# Point mutations in a minibinder against a urate oxidase N-terminal domain-containing protein

The binder covers a helical surface of its target, a urate oxidase N-terminal domain-containing protein. Much of this surface is aromatic or aliphatic, with several threonines and a few basic side chains alongside.

Target sequence: MESMTSLALDRWLHFLAGITWIGLLYYFNFVQVPALAEATKDKKGPGPAAISKYIAPRALAWFRWSALVTWLSGAYYLMAAPQYSLHGAFTLGIGANDVALTTIGMGAWLGTIMLLNVWGPIWRNQKKVLGLVPATEEQKAKAKRVAFLASRTNTMLSIPMLLFMGAATHGLPF

The binder has 71 residues and meets this surface with two helices.

Starting sequence: MIRAALITARRSYLEWLAKLEAAHALGDPDLDQKVFNESFASLVRHMIIIYREHQERVRRYRRAGLPPPPQ

Predicted starting complex, target first:
């Protein structure tokens, strides 16, 4: 039985990390991608190099680690809160006909899929693009496309993920 | 049926990927971004509609003195 203080602090951490994770996800997909395209097209401008060299690696590092902290703090909450359990959430509350477990379970599955996507396909391919592992220019181009599509998939998944997490935590919209 | 829902979700996802690839093949990053932005907005609108319909069902049951509908 966990104290209310521990659950409150964990939920607060979960929100801080989650805002960082999803905020940077949206930054990549709605801000950085079109900015890089515009910078490449604008022959008179400074080009995309500063974004690629200084901003993208920092954003990607914060993005990856905030995703993990969000997931871990969510898992802790499921284990520690008396109304939840890892088993109940990930089985979608089917055995108990529990709407709260079903709702948070849907969010947990989507969040887990999104986390695996971040640390799997997105990160593996971004290492090639950033030059952290050896890759030919053709391999970098393919890696860039795979990471791009995986990131866009996560952006779409975030819509139902946030709805289920919000509904489970606060019921109606905030 | 779960199988039918998964087939529909897979088809919708593949259709969405095909739209993105078609925009990419034209070599126009502005179009590519526009297709993605519209897809995102469309999904948000659909989720809003689903949520509103669920809330209306909940209100009807409450006004009738019934327990909330199963979900």
């Amino acid at each position: 039985m966990e104290s209310m203080t521990s659950l409150a602090l964990d939920r607060w951490l979960h929100f801080l990390a989650g805002i960082t994770w999803i905020g940077l996800l949206y930054y990549f997909n709605f801000v950085q991608v079109p900015a890089l395209a515009e910078a490449t097209k604008d022959k008179k401008g400074p080009g995309p190099a500063a974004i690629s060299k200084y901003i993208a690696p920092r954003a990607l590092a914060w993005f990856r680690w905030s995703a993990l902290v969000t997931w871990l703090s969510g898992a802790y909450y499921l284990m520690a809160a008396p109304q939840y359990s890892l088993h109940g959430a990930f089985t979608l509350g089917i055995g108990a006909n529990d709407v709260a477990l079903t709702t948070i379970g849907m969010g947990a599955w989507l969040g887990t899929i999104m986390l695996l996507n971040v640390w799997g396909p997105i990160w593996r391919n971004q290492k090639k693009v950033l030059g952290l592992v050896p890759a030919t220019e053709e391999q970098k181009a393919k890696a860039k496309r795979v990471a791009f599509l995986a990131s866009r998939t996560n952006t779409m998944l975030s819509i139902p993920m946030l709805l289920f997490m919000g509904a489970a935590t606060h019921g109606l919209p905030f | 049926m779960i199988r039918a829902a998964l087939i529909t979700a897979r088809r919708s996802y593949l259709e969405w990927l095909a739209k993105l690839e078609a925009a990419h093949a034209l070599g126009d990053p502005d179009l590519d971004q526009k297709v993605f932005n519209e897809s995102f907005a469309s999904l948000v609108r659909h989720m809003i509609i689903i949520y509103r319909e669920h809330q209306e069902r909940v209100r009807r049951y409450r006004r009738a003195g019934l327990p909330p509908p199963p979900q």

All structures and binding effects described here are computed predictions, not measurements. Each step makes one mutation in the best design so far and is compared with that design.

Step 1. F36Y adds a hydroxyl to a phenylalanine in binder helix 2 that lies against target N29, F30, R152, T155 and M156. With this mutation, the binder is predicted to bind the target far less readily. No reliable bound arrangement emerges, so the new contacts are unknown, but the site may have little room for an added polar group. The starting design is retained.

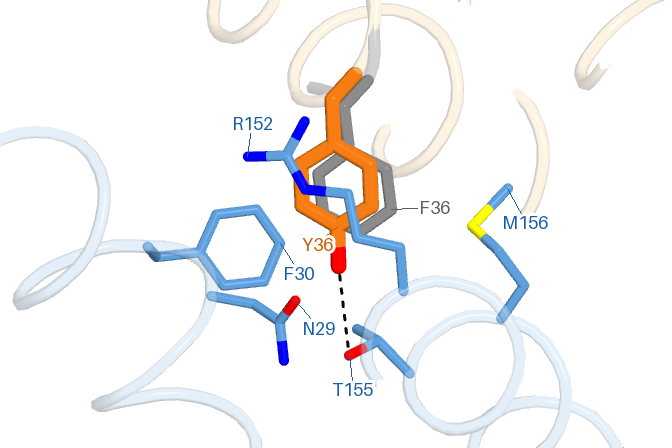
F36Y beside target N29, F30, R152, T155 and M156, with the old side chain in gray, the new one in orange and target residues in blue. Each close-up shows one of several predicted models, with close polar atoms joined by dashes; the description keeps to bonds found in a majority of the models.

Step 2. E21K reverses the charge of a helix 1 glutamate that forms a salt bridge with target R145. In the modeled complex, the variant binds more favorably than the starting design. K21 has no lasting contact with the target. Elsewhere, binder I2 gains contacts with target T102, M106 and F164, while binder W16 loses T153 and M156 and binder F36 loses N29. A shift in how the binder sits may be responsible, since losing a salt bridge does not itself explain the gain. E21K is carried forward.

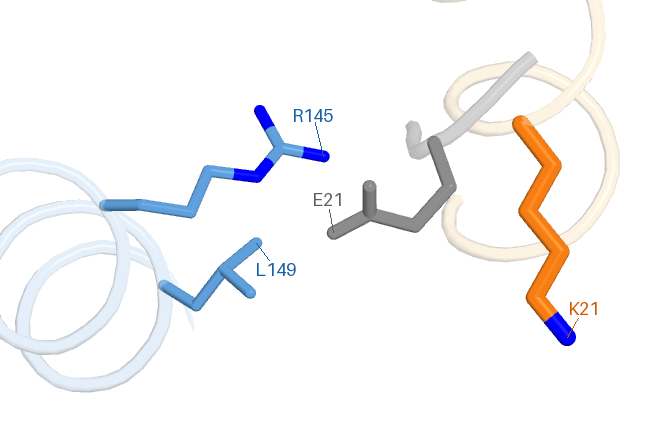
E21K with target R145 and L149.

Step 3. F36Y is now made in the E21K design, where the phenylalanine touches target F30, R152, T155 and M156. With it in place, the binder is predicted to fall far short of the best design so far. Y36 keeps these neighbors and adds a hydrogen bond to the R152 backbone, while binder Y13 loses target M156 and binder P29 loses target A37. The new bond probably does not repay the cost of accommodating the hydroxyl. F36 stays.

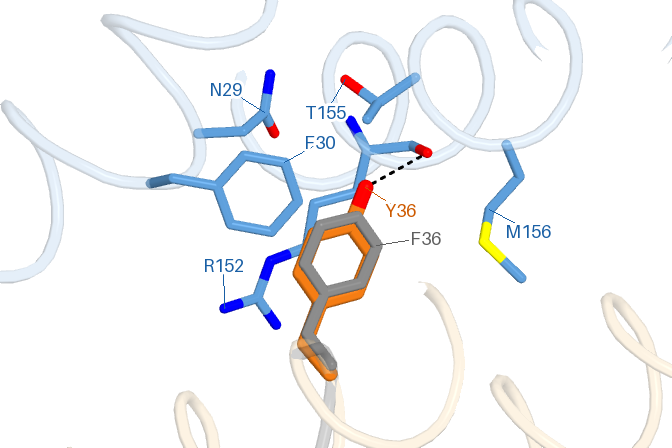
F36Y among target N29, F30, R152, T155 and M156.

Step 4. V44L enlarges a helix 2 side chain that rests on target I159. As modeled, the mutation appears to leave binding essentially unaffected. L44 rests on the same residue, which suggests that either aliphatic side chain suffices. V44 is kept.

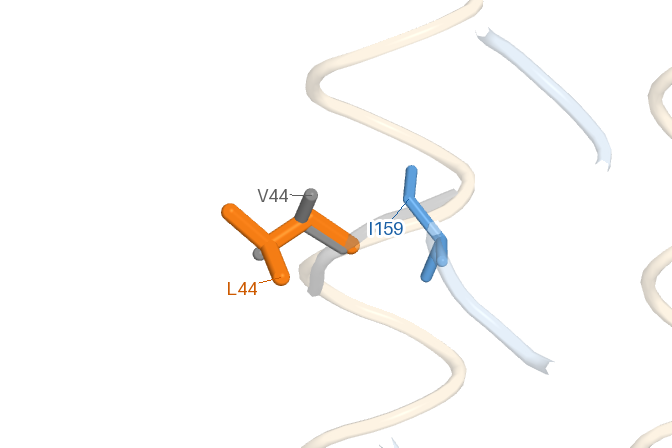
V44L next to target I159.

Step 5. Q33L replaces a helix 2 glutamine that touches target P34 and forms hydrogen bonds with R152 and the backbone of N29. The swap yields a much weaker predicted binder. The variant cannot be placed on the target with confidence. Leucine can make neither hydrogen bond, so the amide probably helps to position the helix. Q33 stays.

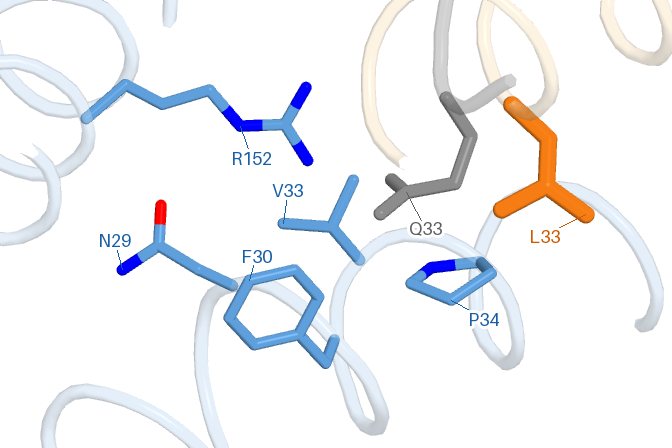
Q33L, overlaid on the earlier design's pose, with target N29, F30, V33, P34 and R152.

Step 6. P29R puts a long, basic side chain in place of a helix 2 proline that contacts target A37. Predicted association with the target is on par with the best design so far. R29 only grazes A37. Binder W16 gains target F148 and L149, while binder H24 loses its packing against target R145, and these changes may offset one another. The mutation is not adopted.

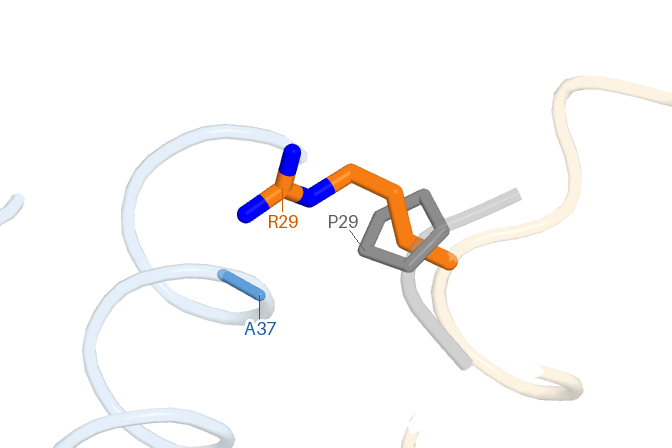
P29R near target A37.

Step 7. L43I moves the branch point of a helix 2 side chain that lies against target M156 and I159. The binder is expected to bind about as before. I43 holds both contacts, and binder W16 picks up target F148. An isomer of similar hydrophobicity apparently serves this patch equally well. L43 is retained.

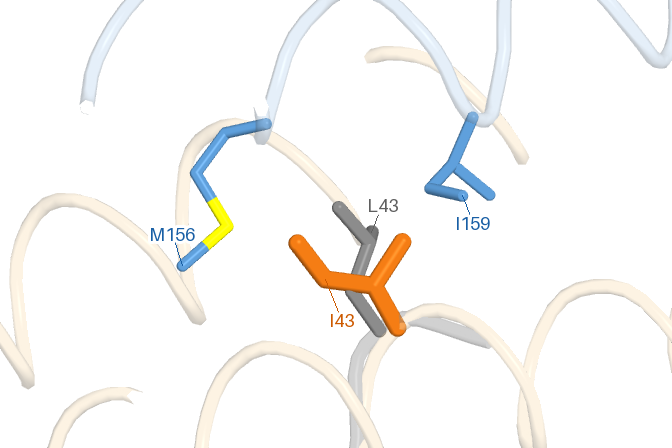
L43I with target M156 and I159.

Step 8. L20P alters a helix 1 leucine that only brushes target R145 and L149. In the computed complex, the variant binds less favorably than the best design so far. P20 makes no consistent contact with the target. Little direct contact is lost, so the likelier cause is a disturbed helix, as proline lacks the backbone NH used in helical hydrogen bonding. L20 stays.

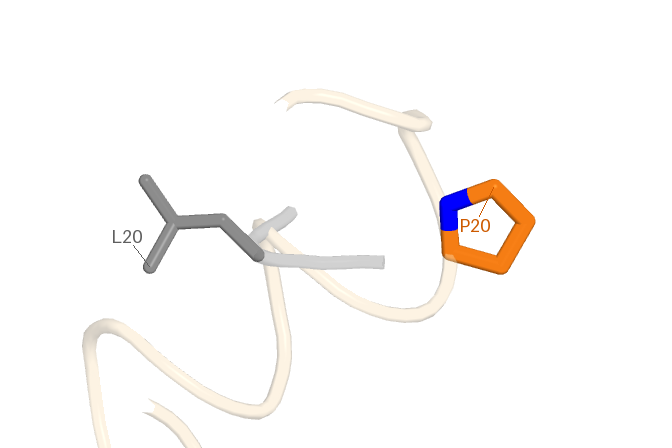
L20P, with the old binder overlaid on the new pose and no target residue near enough to draw.

Step 9. F36V substitutes a small, branched side chain for the helix 2 ring that contacts target F30, R152, T155 and M156. With valine in place, the binder is predicted to underperform the best design so far by a wide margin. V36 reaches only F30 and R152. Target M156 trades binder Y13 for W16, and binder L20 gains target F148. Together with the tyrosine results, this suggests a site that suits a large ring without a polar tip. F36 is kept.

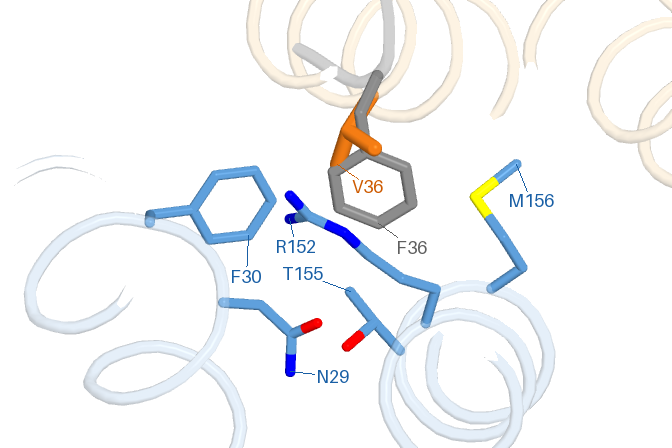
F36V among target N29, F30, R152, T155 and M156.

Step 10. Q71A shortens the binder's last residue, which lies in a loop and touches target V99. The modeled mutation appears to make little difference to binding. A71 has only marginal contact with target V99 and T103, so the terminal side chain probably contributes little. Q71 remains.

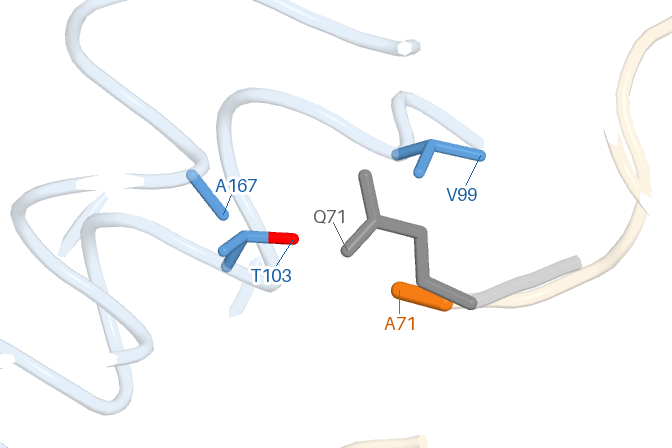
Q71A near target V99, T103 and A167.

Step 11. D32E lengthens an acidic helix 2 side chain by one methylene. The aspartate forms a salt bridge with target R152 in the starting design but scarcely reaches it in the E21K design. With glutamate swapped in, predicted binding is stronger. E32 forms a salt bridge with target R145, the former partner of binder E21. The extra reach plausibly lets the carboxylate pair with this arginine. D32E is carried forward with E21K.

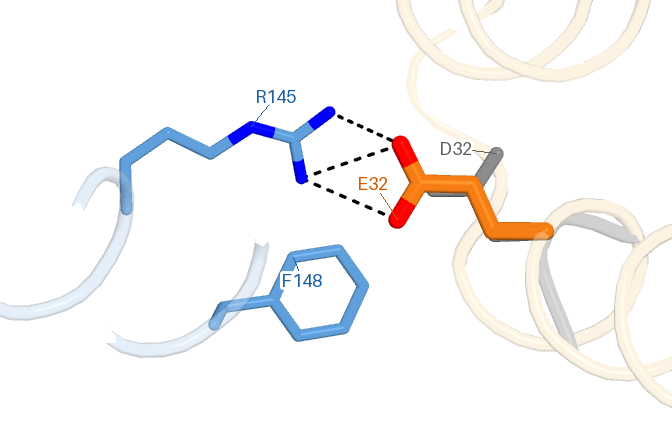
D32E with target R145 and F148.

Step 12. L43K places a positive charge where the helix 2 leucine meets target M156 and I159. For this variant, computed association is strongly disfavored relative to the best design so far. K43 still touches both residues. Binder W16 gains target T153 and M156, and binder L17 gains L149, but binder I2 loses T102, T103 and F164. A charge is probably costly on this nonpolar patch, and it may also shift helix 1. L43 stays.

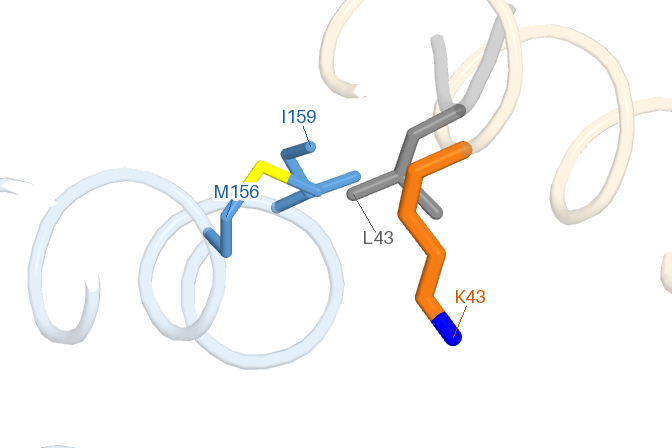
L43K beside target M156 and I159.

Step 13. N37F introduces an aromatic ring at a helix 2 asparagine that lies against target F30. The binder is now predicted to bind far less readily. No dependable arrangement of the complex results, so contacts cannot explain the loss, although the ring may be too bulky for the space beside F30. N37 is retained.

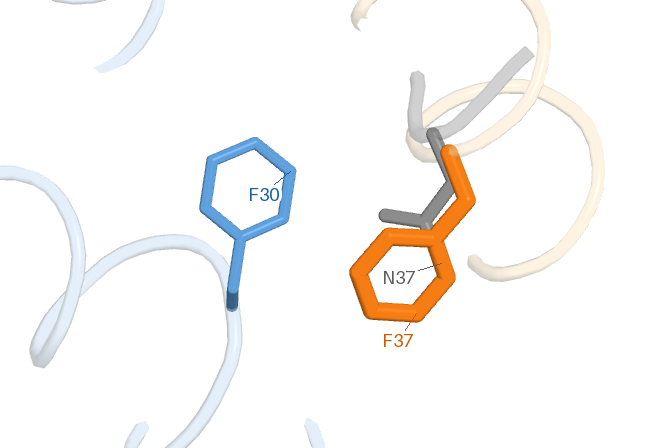
N37F, overlaid on the earlier design's pose, with target F30.

Step 14. L43R brings a guanidinium group to the helix 2 position where leucine contacts target M156 and I159. In the modeled complex, the variant binds much less favorably than the best design so far. R43 keeps both contacts, and binder W16, L17 and I2 show the same gains and losses as with lysine. Since isoleucine is tolerated, the likely problem is a long, charged side chain on a hydrophobic surface. L43 is again kept.

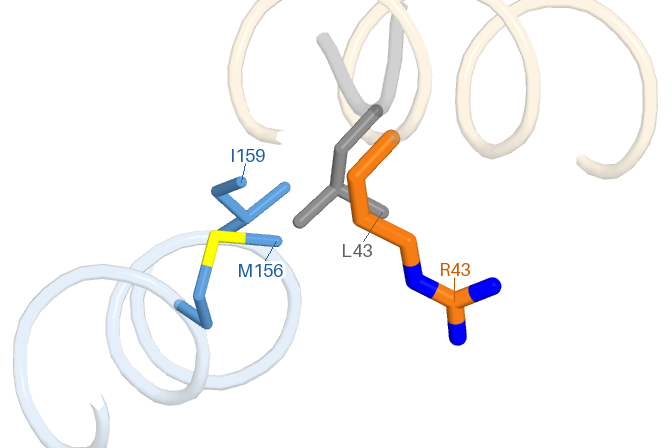
L43R beside target M156 and I159.

Step 15. M47A trims a helix 2 methionine that touches target I159. With alanine in place, the binder is predicted to roughly match the best design so far. A47 only skims target I159 and L163. Binder M1 and Y51 gain target A167, and binder F40 gains M156, which may compensate. The mutation is not adopted.

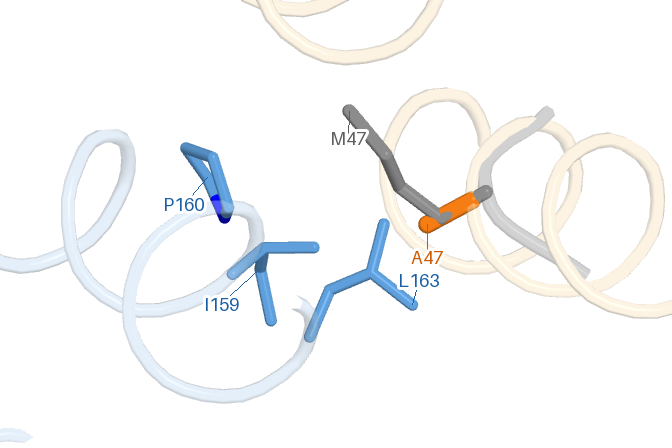
M47A with target I159, P160 and L163.

The best design overall carries E21K and D32E. Its predicted binding is far better than that of the starting design, and its interface is modeled with confidence.

Final sequence: MIRAALITARRSYLEWLAKLKAAHALGDPDLEQKVFNESFASLVRHMIIIYREHQERVRRYRRAGLPPPPQ

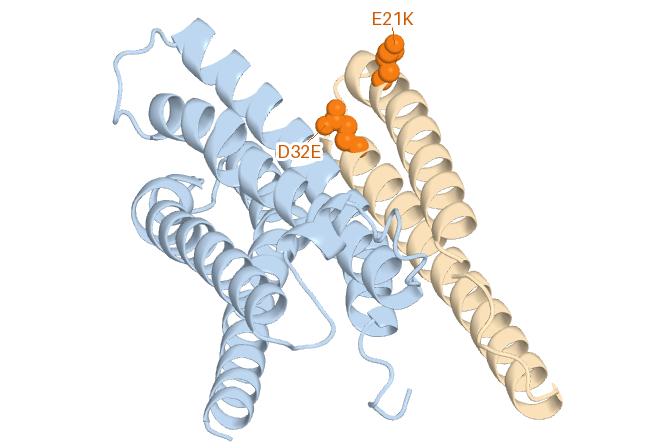
The final complex, with the target in pale blue, the binder in pale orange and the side chains changed by E21K and D32E as orange spheres.

Against this target, the predictions favor a hydrophobic face on helix 2 with well-placed polar groups beside it. Binder position 36 does best as phenylalanine, against target F30, R152, T155 and M156. Position 43 suits leucine or isoleucine over target M156 and I159, and position 44 accepts valine or leucine. Binder F40 extends this face, and binder I2, A5 and L6 cover target F164, though none of these four is varied here.

Among the binder's polar positions, the predictions favor glutamine at 33 for its hydrogen bonds to target N29 and R152, and glutamate at 32 to reach target R145. Lysine is preferred to glutamate at 21, with no direct contact to explain it. Binder positions 29, 47 and 71 tolerate the substitutions tried. The changes predicted to be worth avoiding are tyrosine or valine at 36, a positive charge at 43, leucine in place of the amide at 33, a bulky ring at 37 and proline within helix 1 at 20.